User: The target is small ribosomal subunit protein eS27 from the TACK group.

Target sequence: MKKENIMVPKPRSAFLSVQCEKCGEKAIVFSHTTTNINCKSCGELLAERSGGLANIYGKVLGALDE

Starting nanobody, numbered sequentially: EVQLVESGGGLVQPGGSLTLSCAASGSDSSPYAMAWYRQAPGKKRELVAGIDSGDGIDYADSVKGRFTISRDNAKNSVYLQMNSLRAEDTAVYYCAVVLSEYPPELHWGQGTLVTVSS

Backbone model:
């Protein structure tokens, strides 16, 4: 019964706030970003491009553009 | 206080082009991240194009190949070049920027109307 969300939406980027788990610094990442994003404070990889939904290695705090 | 000033909207024929611009005033630094959204009557606001804090760029599928987002950090401005416009592109276009990474939040412009009609 919980398949009410099975419509096939076109993938949409979300504008995410992601926290580096090493130092706590935040970055702004599109969920489908086209580049790798490193923490500007400590250099830890936060997001890795994949040609689709990026691999997020930090803690996702939420979407800014709900 | 930071203000976003949007310009470039208007009436254009199908197949035409417009360039939207958004200038952030009152800020000492370039926007941390920026995006253009649009909202057609009776529809939810949707992301059109964006530049994230890692300079990654994305576009809505419906505009890929026709729209180009760019920025000019010296002018604290972001642009949306819209080509090959269609009637379904008719909407209010909003500039949205993130000016601080703490707290990261979107600042919205007032919107600029783009009407594509013959």
């Amino acid at each position: 019964m919980k398949k009410e969300n099975i419509m096939v939406p076109k993938p949409r980027s979300a504008f995410l706030s992601v926290q580096c788990e090493k130092c706590g610094e935040k970055a702004i990442v599109f969920s489908h970003t086209t580049t790798n994003i490193n923490c500007k404070s400590c250099g830890e990889l936060l997001a890795e491009r994949s040609g689709g939904l990026a691999n997020i290695y930090g803690k996702v705090l939420g979407a800014l553009d709900e | 206080e930071v203000q976003l000033v949007e310009s470039g909207g208007g009436l254009v024929q199908p197949g035409g082009s417009l360039t939207l611009s958004c200038a952030a005033s009152g800020s000492d630094s370039s926007p941390y991240a920026m995006a253009w959204y649009r909202q057609a009557p009776g529809k939810k606001r949707e992301l059109v194009a964006g530049i994230d804090s890692g300079d990654g760029i994305d576009y809505a599928d419906s505009v890929k190949g026709r729209f180009t987002i760019s920025r000019d950090n010296a002018k604290n401005s972001v642009y949306l070049q819209m080509n090959s416009l269609r009637a379904e592109d008719t909407a209010v276009y909003y500039c949205a920027v993130v000016l601080s990474e703490y707290p990261p939040e979107l600042h919205w412009g007032q919107g600029t109307l783009v009407t594509v009609s013959s």

Model: All structures and binding outcomes here are computer predictions, not measurements.

User: Is binding up, down or flat after the binder change D55G?

Model: Up, and by a large predicted margin. The starting nanobody has no reliable placement on the target, while this candidate settles with G55, in CDR2, just grazing target T34. So slight a contact explains little, though losing a charge or freeing the backbone may help the loop fit. D55G becomes the current lead.

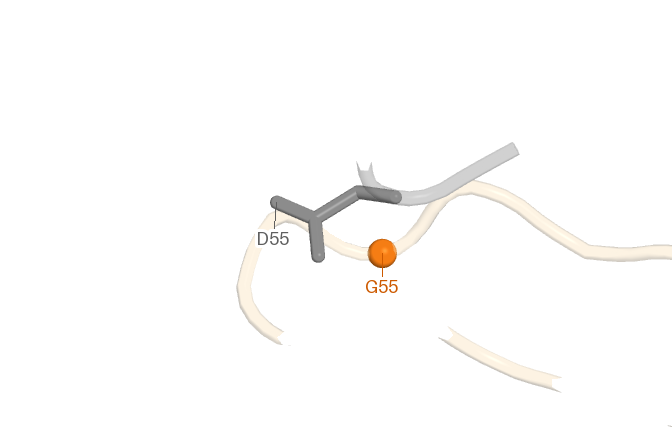
D55G, with the old binder laid onto the new pose, the old side chain gray and the new residue orange; target residues, blue in close-ups, are too distant to draw. Only one of the repeated predictions is pictured each time, with dashes for its possible hydrogen bonds; some don't hold up in repeat predictions, and the text doesn't count them.

User: Give me a call on V98A: keep, cut or indifferent?

Model: Keep; predicted binding improves. Both valine and alanine at this CDR3 position rest against target F15 and I28, and binder W108 now meets target D65. The smaller side chain may let the surfaces sit closer. V98A joins the current lead.

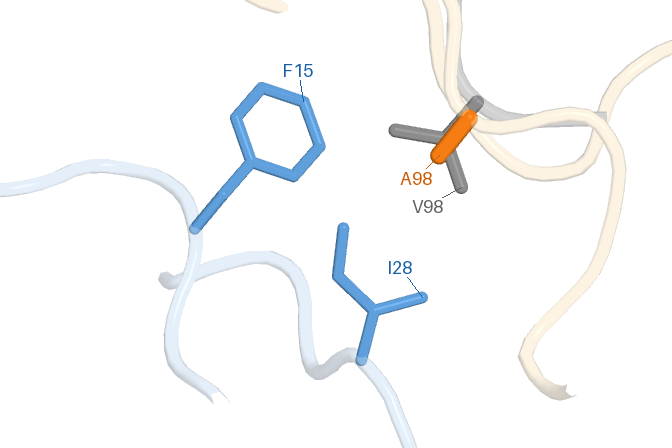
V98A beside target F15 and I28.

User: Could D58L weaken the interaction?

Model: Yes, it is predicted to, so D58 stays. This CDR2 aspartate forms a salt bridge with target R12, hydrogen-bonds to S31 and lies against F30 and H32. Leucine touches only target A14 and H32. New contacts elsewhere apparently cannot make up for the lost polar interactions.

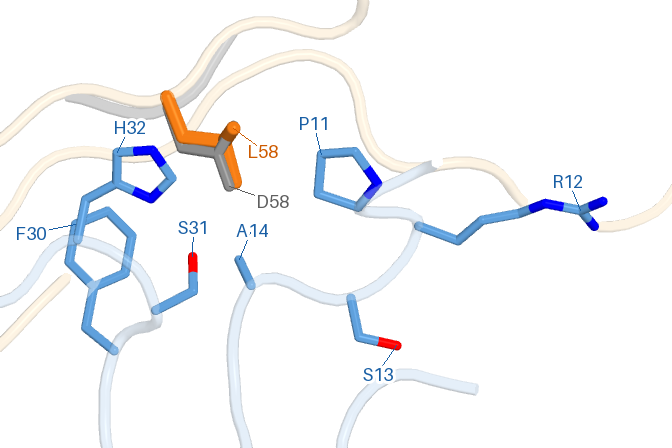
D58L with target R12, A14, F30, S31 and H32.

User: If we swap in Y32H, does the binder hold on any differently?

Model: Yes, it is expected to lose much of its hold. Binder Y32, in CDR1, leans on target F30 and hydrogen-bonds to that residue's backbone and to T33. Histidine merely brushes target I28 and I37, and binder D58 also loses its F30 contact. The shorter side chain probably cannot span the same partners. Y32 stays.

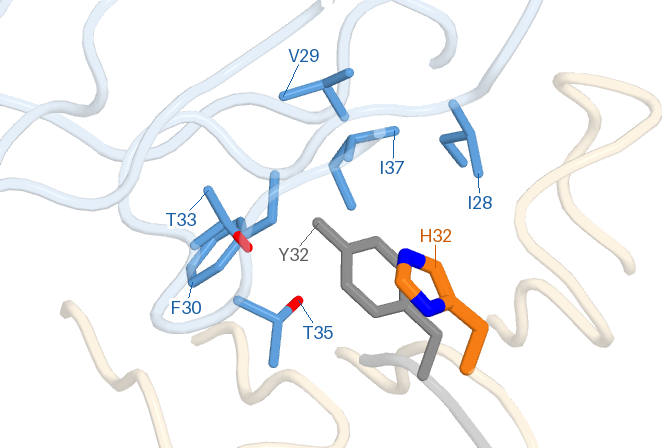
Y32H among target I28, F30, T33 and I37.

User: Any binding benefit from L106F?

Model: None; it is a large predicted liability. L106, in CDR3, nestles among target F15, I28, L64 and D65. Phenylalanine loses I28, and binder Y102 loses its hydrogen bonds to the target backbone at N38 and K40. The rigid ring may displace the loop, and the current lead keeps leucine.

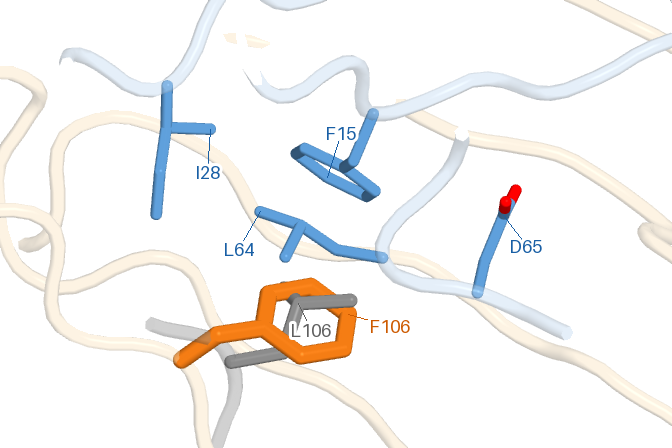
L106F with target F15, I28, L64 and D65.

User: Following A98W, how does the candidate compare with the current lead?

Model: It is predicted to bind far worse and is dropped. Alanine fits against target F15 and I28, whereas tryptophan yields no trustworthy pose. There are no new contacts to interpret, but crowding is a reasonable guess.

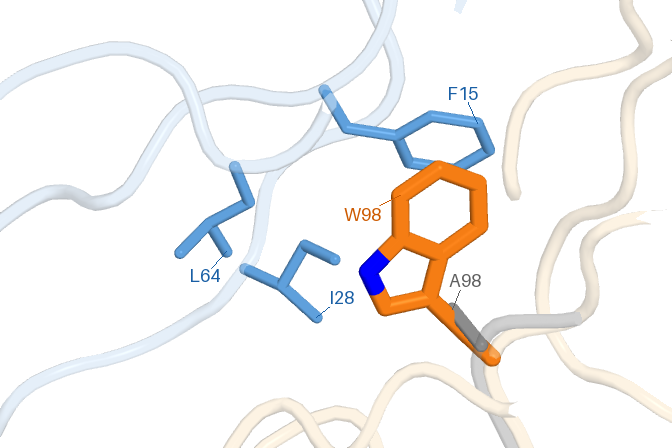
A98W laid onto the earlier design's pose, with target F15, I28 and L64.

User: Up, down or flat after A98I?

Model: Sharply down in the prediction, so A98 remains. Isoleucine still touches target F15 and I28, but binder A33 parts from target F30, binder D52 from target T33, and binder L106 from target F15. Although binder Y102 gains target E25, the extra bulk seems to wedge the surrounding interface apart.

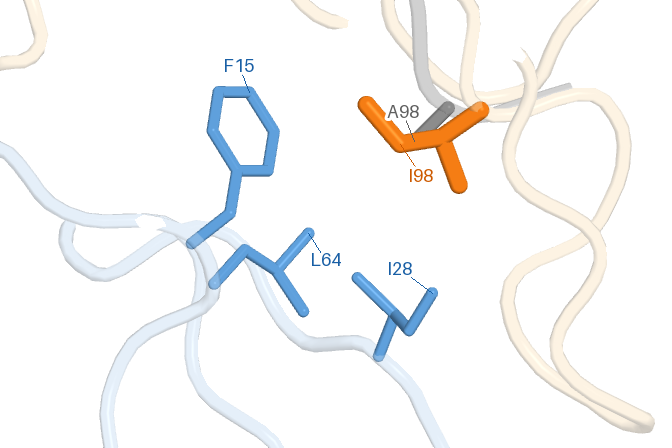
A98I beside target F15, I28 and L64.

User: Keep, cut or indifferent on Y32W?

Model: Cut; computed binding worsens greatly. Tryptophan lies against target I28 and F30 but lacks tyrosine's hydrogen bonds to F30 and T33. Binder A33 also loses target F30, and binder A98 loses target F15 and I28. Together with Y32H, this suggests that tyrosine's shape and hydroxyl matter beyond simply being aromatic.

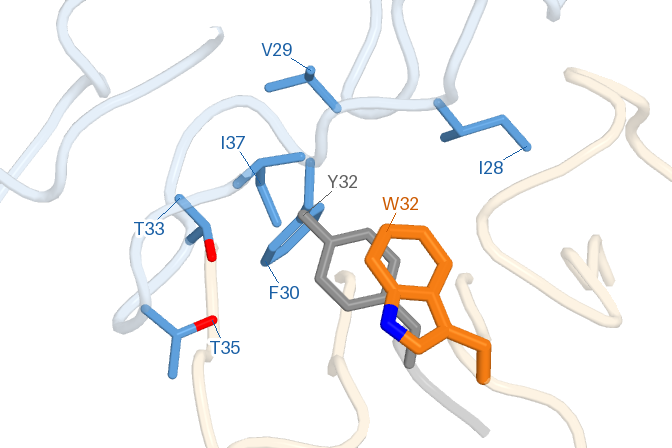
Y32W among target I28, F30, T33 and I37.

User: Could Y102D weaken the interaction?

Model: Yes, a large weakening is predicted. Y102, in CDR3, contacts target K26, A27 and K40 and hydrogen-bonds to the backbone of N38 and K40. Aspartate retains only packing against K40. A negative charge might seem suited to those lysines, but it apparently cannot replace tyrosine's reach and broad surface. Y102 stays.

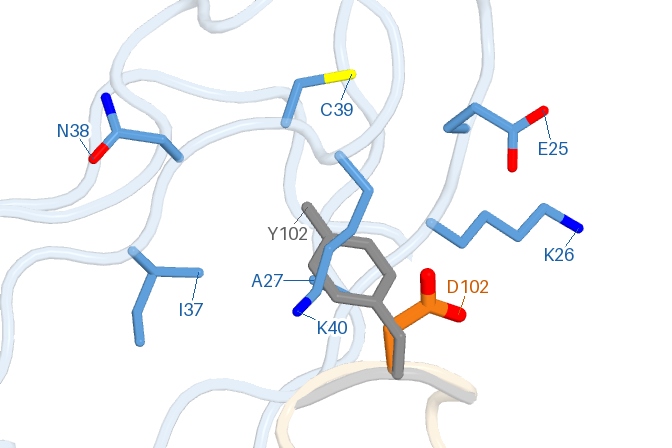
Y102D with target K26, A27, N38 and K40.

User: With E101L swapped in, does the binder hold on any differently?

Model: Yes, it is predicted to hold on better. Either residue at this CDR3 position makes a backbone-to-backbone hydrogen bond with target I28 and touches I37, and leucine plausibly suits that nonpolar neighbor better than charged glutamate does. Binder P104 gains target S17, although binder Y102 gives up target K26 and its hydrogen bond to K40. E101L joins the current lead.

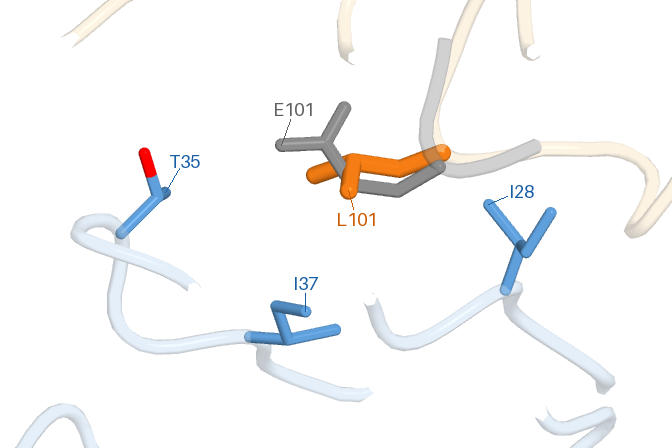
E101L beside target I28, T35 and I37.

User: Does S100W bring any binding benefit?

Model: None; it is a predicted liability and is left out. Serine and tryptophan alike only skim target I28 from this CDR3 position, so the large ring adds no real packing. Binder A98 meanwhile loses target I28, perhaps because the loop adjusts to the bulk.

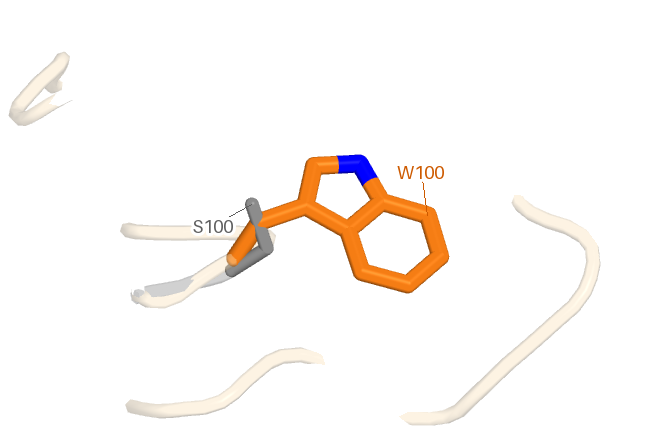
S100W, with no target residue near enough to draw.

User: After L101P, how does binding compare with the current lead?

Model: It is modelled as worse, so L101 stays. Proline preserves the backbone hydrogen bond with target I28 and the contact with I37. Nearby, binder Y32 and Y102 gain target I37, while Y32 loses target I28 and binder P104 loses target S17. These trades give no clear explanation, though proline may constrain the loop unfavorably.

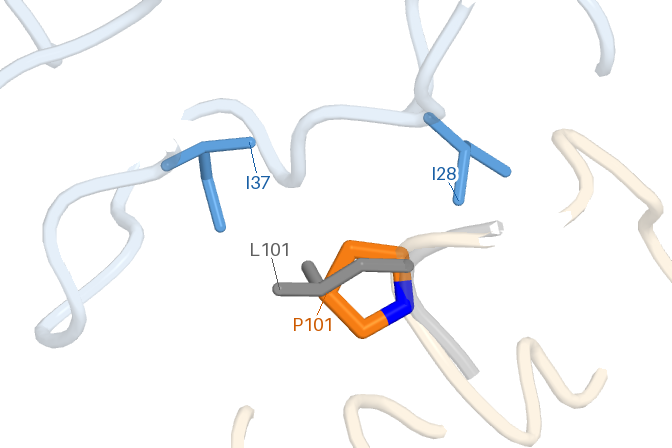
L101P beside target I28 and I37.

User: Is binding up, down or flat with P104Y?

Model: Far down, as computed. P104, in CDR3, sits against target S17, K26, A27 and I28. Tyrosine keeps these and adds L64, and binder Y102 gains contacts too, so the contacts do not explain the drop. Proline's rigidity may support the loop's shape here, and it is retained.

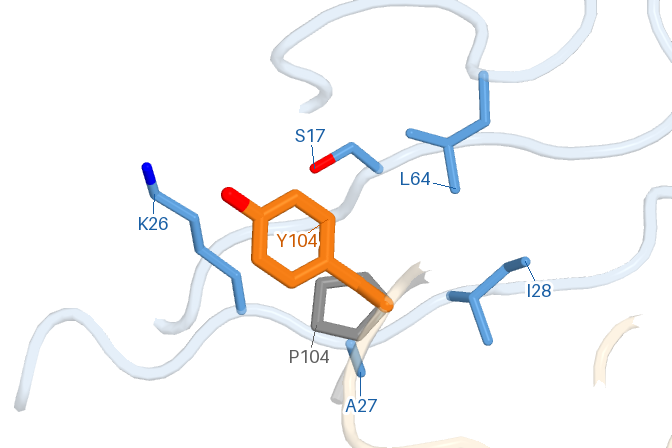
P104Y with target S17, K26, A27, I28 and L64.

User: What is your call on A98Y: keep, cut or indifferent?

Model: Cut; predicted binding is much worse. Alanine's fit against target F15 and I28 gives way to a complex with no dependable pose. Valine, isoleucine, tryptophan and tyrosine all trail alanine, which suggests there is room for only a small side chain.

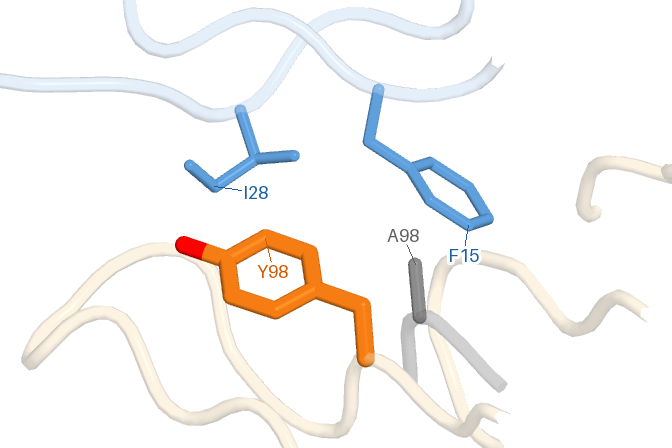
A98Y with target F15 and I28.

User: Could G50A weaken the interaction?

Model: Unlikely; binding is expected to stay similar. G50, in CDR2, scarcely reaches target F30, whereas alanine's methyl group meets both F15 and F30. However, binder A33, D52 and A98 lose contact with target F30, T33 and I28, respectively. The gains and losses may cancel, and the current lead keeps glycine.

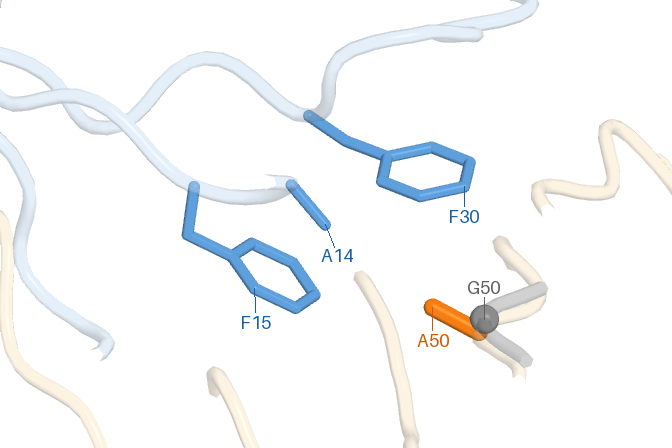
G50A beside target A14, F15 and F30.

User: If we swap in D52R, does the hold on the target change?

Model: Yes, the predicted hold is far weaker, so D52 stays. This CDR2 aspartate touches target F30, T33 and T34, hydrogen-bonding to both the side chain and backbone of T34. Arginine contacts target I28 instead, and the pose shifts. Some new contacts form, but binder Y32 loses its hydrogen bonds to target F30 and T33. A long, positive side chain probably cannot fit where the short hydrogen-bond acceptor does.

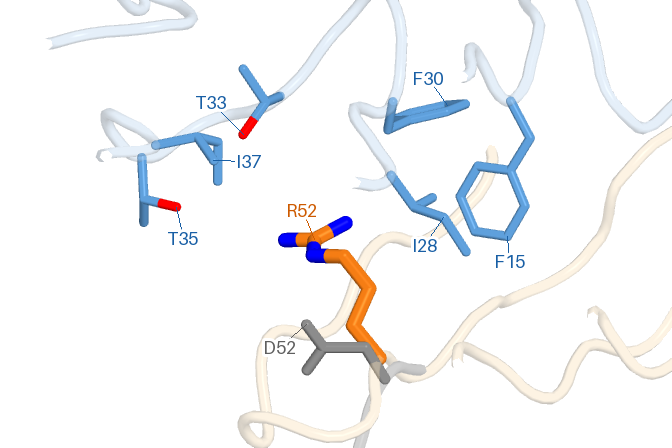
D52R, with the old binder laid onto the new pose, among target I28, F30 and T33.

User: Which candidate comes out best overall?

Model: The one carrying D55G, V98A and E101L. It has a confidently modelled interface and is predicted to bind far better than the start.

Its sequence: EVQLVESGGGLVQPGGSLTLSCAASGSDSSPYAMAWYRQAPGKKRELVAGIDSGGGIDYADSVKGRFTISRDNAKNSVYLQMNSLRAEDTAVYYCAVALSLYPPELHWGQGTLVTVSS

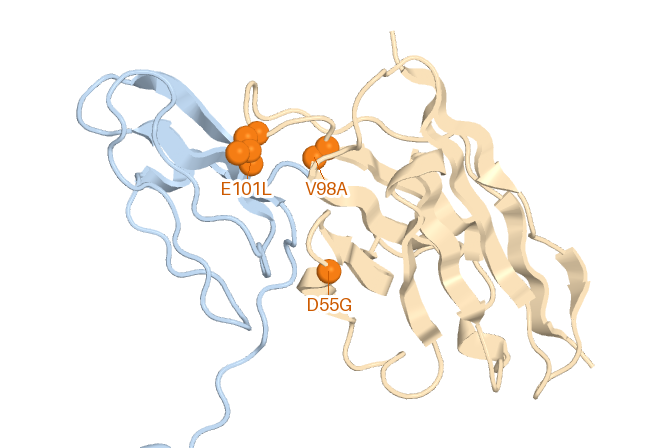
The whole final complex, with the target pale blue, the binder pale orange and the changes D55G, V98A and E101L as orange spheres.

User: What does this target want from a binder?

Model: The predictions favor a close fit over the hydrophobic strand residues F15, I28 and F30 of the target. Binder A33, A35 and A98 present small side chains there, with P104 and L106 alongside. Alanine is the preferred residue among those tried at 98, proline at 104 and leucine at 106. At 101, leucine is favored beside target I37 while its backbone pairs with target I28.

Around that patch, they favor specific polar partners: binder Y32 for the target's F30 backbone and T33, binder D52 for target T34, binder D58 for target S31, and binder Y102 for the target's N38 backbone. Glycine is preferred over aspartate at binder position 55. In the framework, Y37 and W108 meet target D65 and L47 meets target A14, though no candidate tests these, or A33 and A35.

The predictions argue against added bulk at binder position 98, aromatic rings at 100, 104 or 106, proline at 101, and giving up the hydrogen-bonding tyrosines and aspartates. Extra contacts alone do not ensure better predicted binding.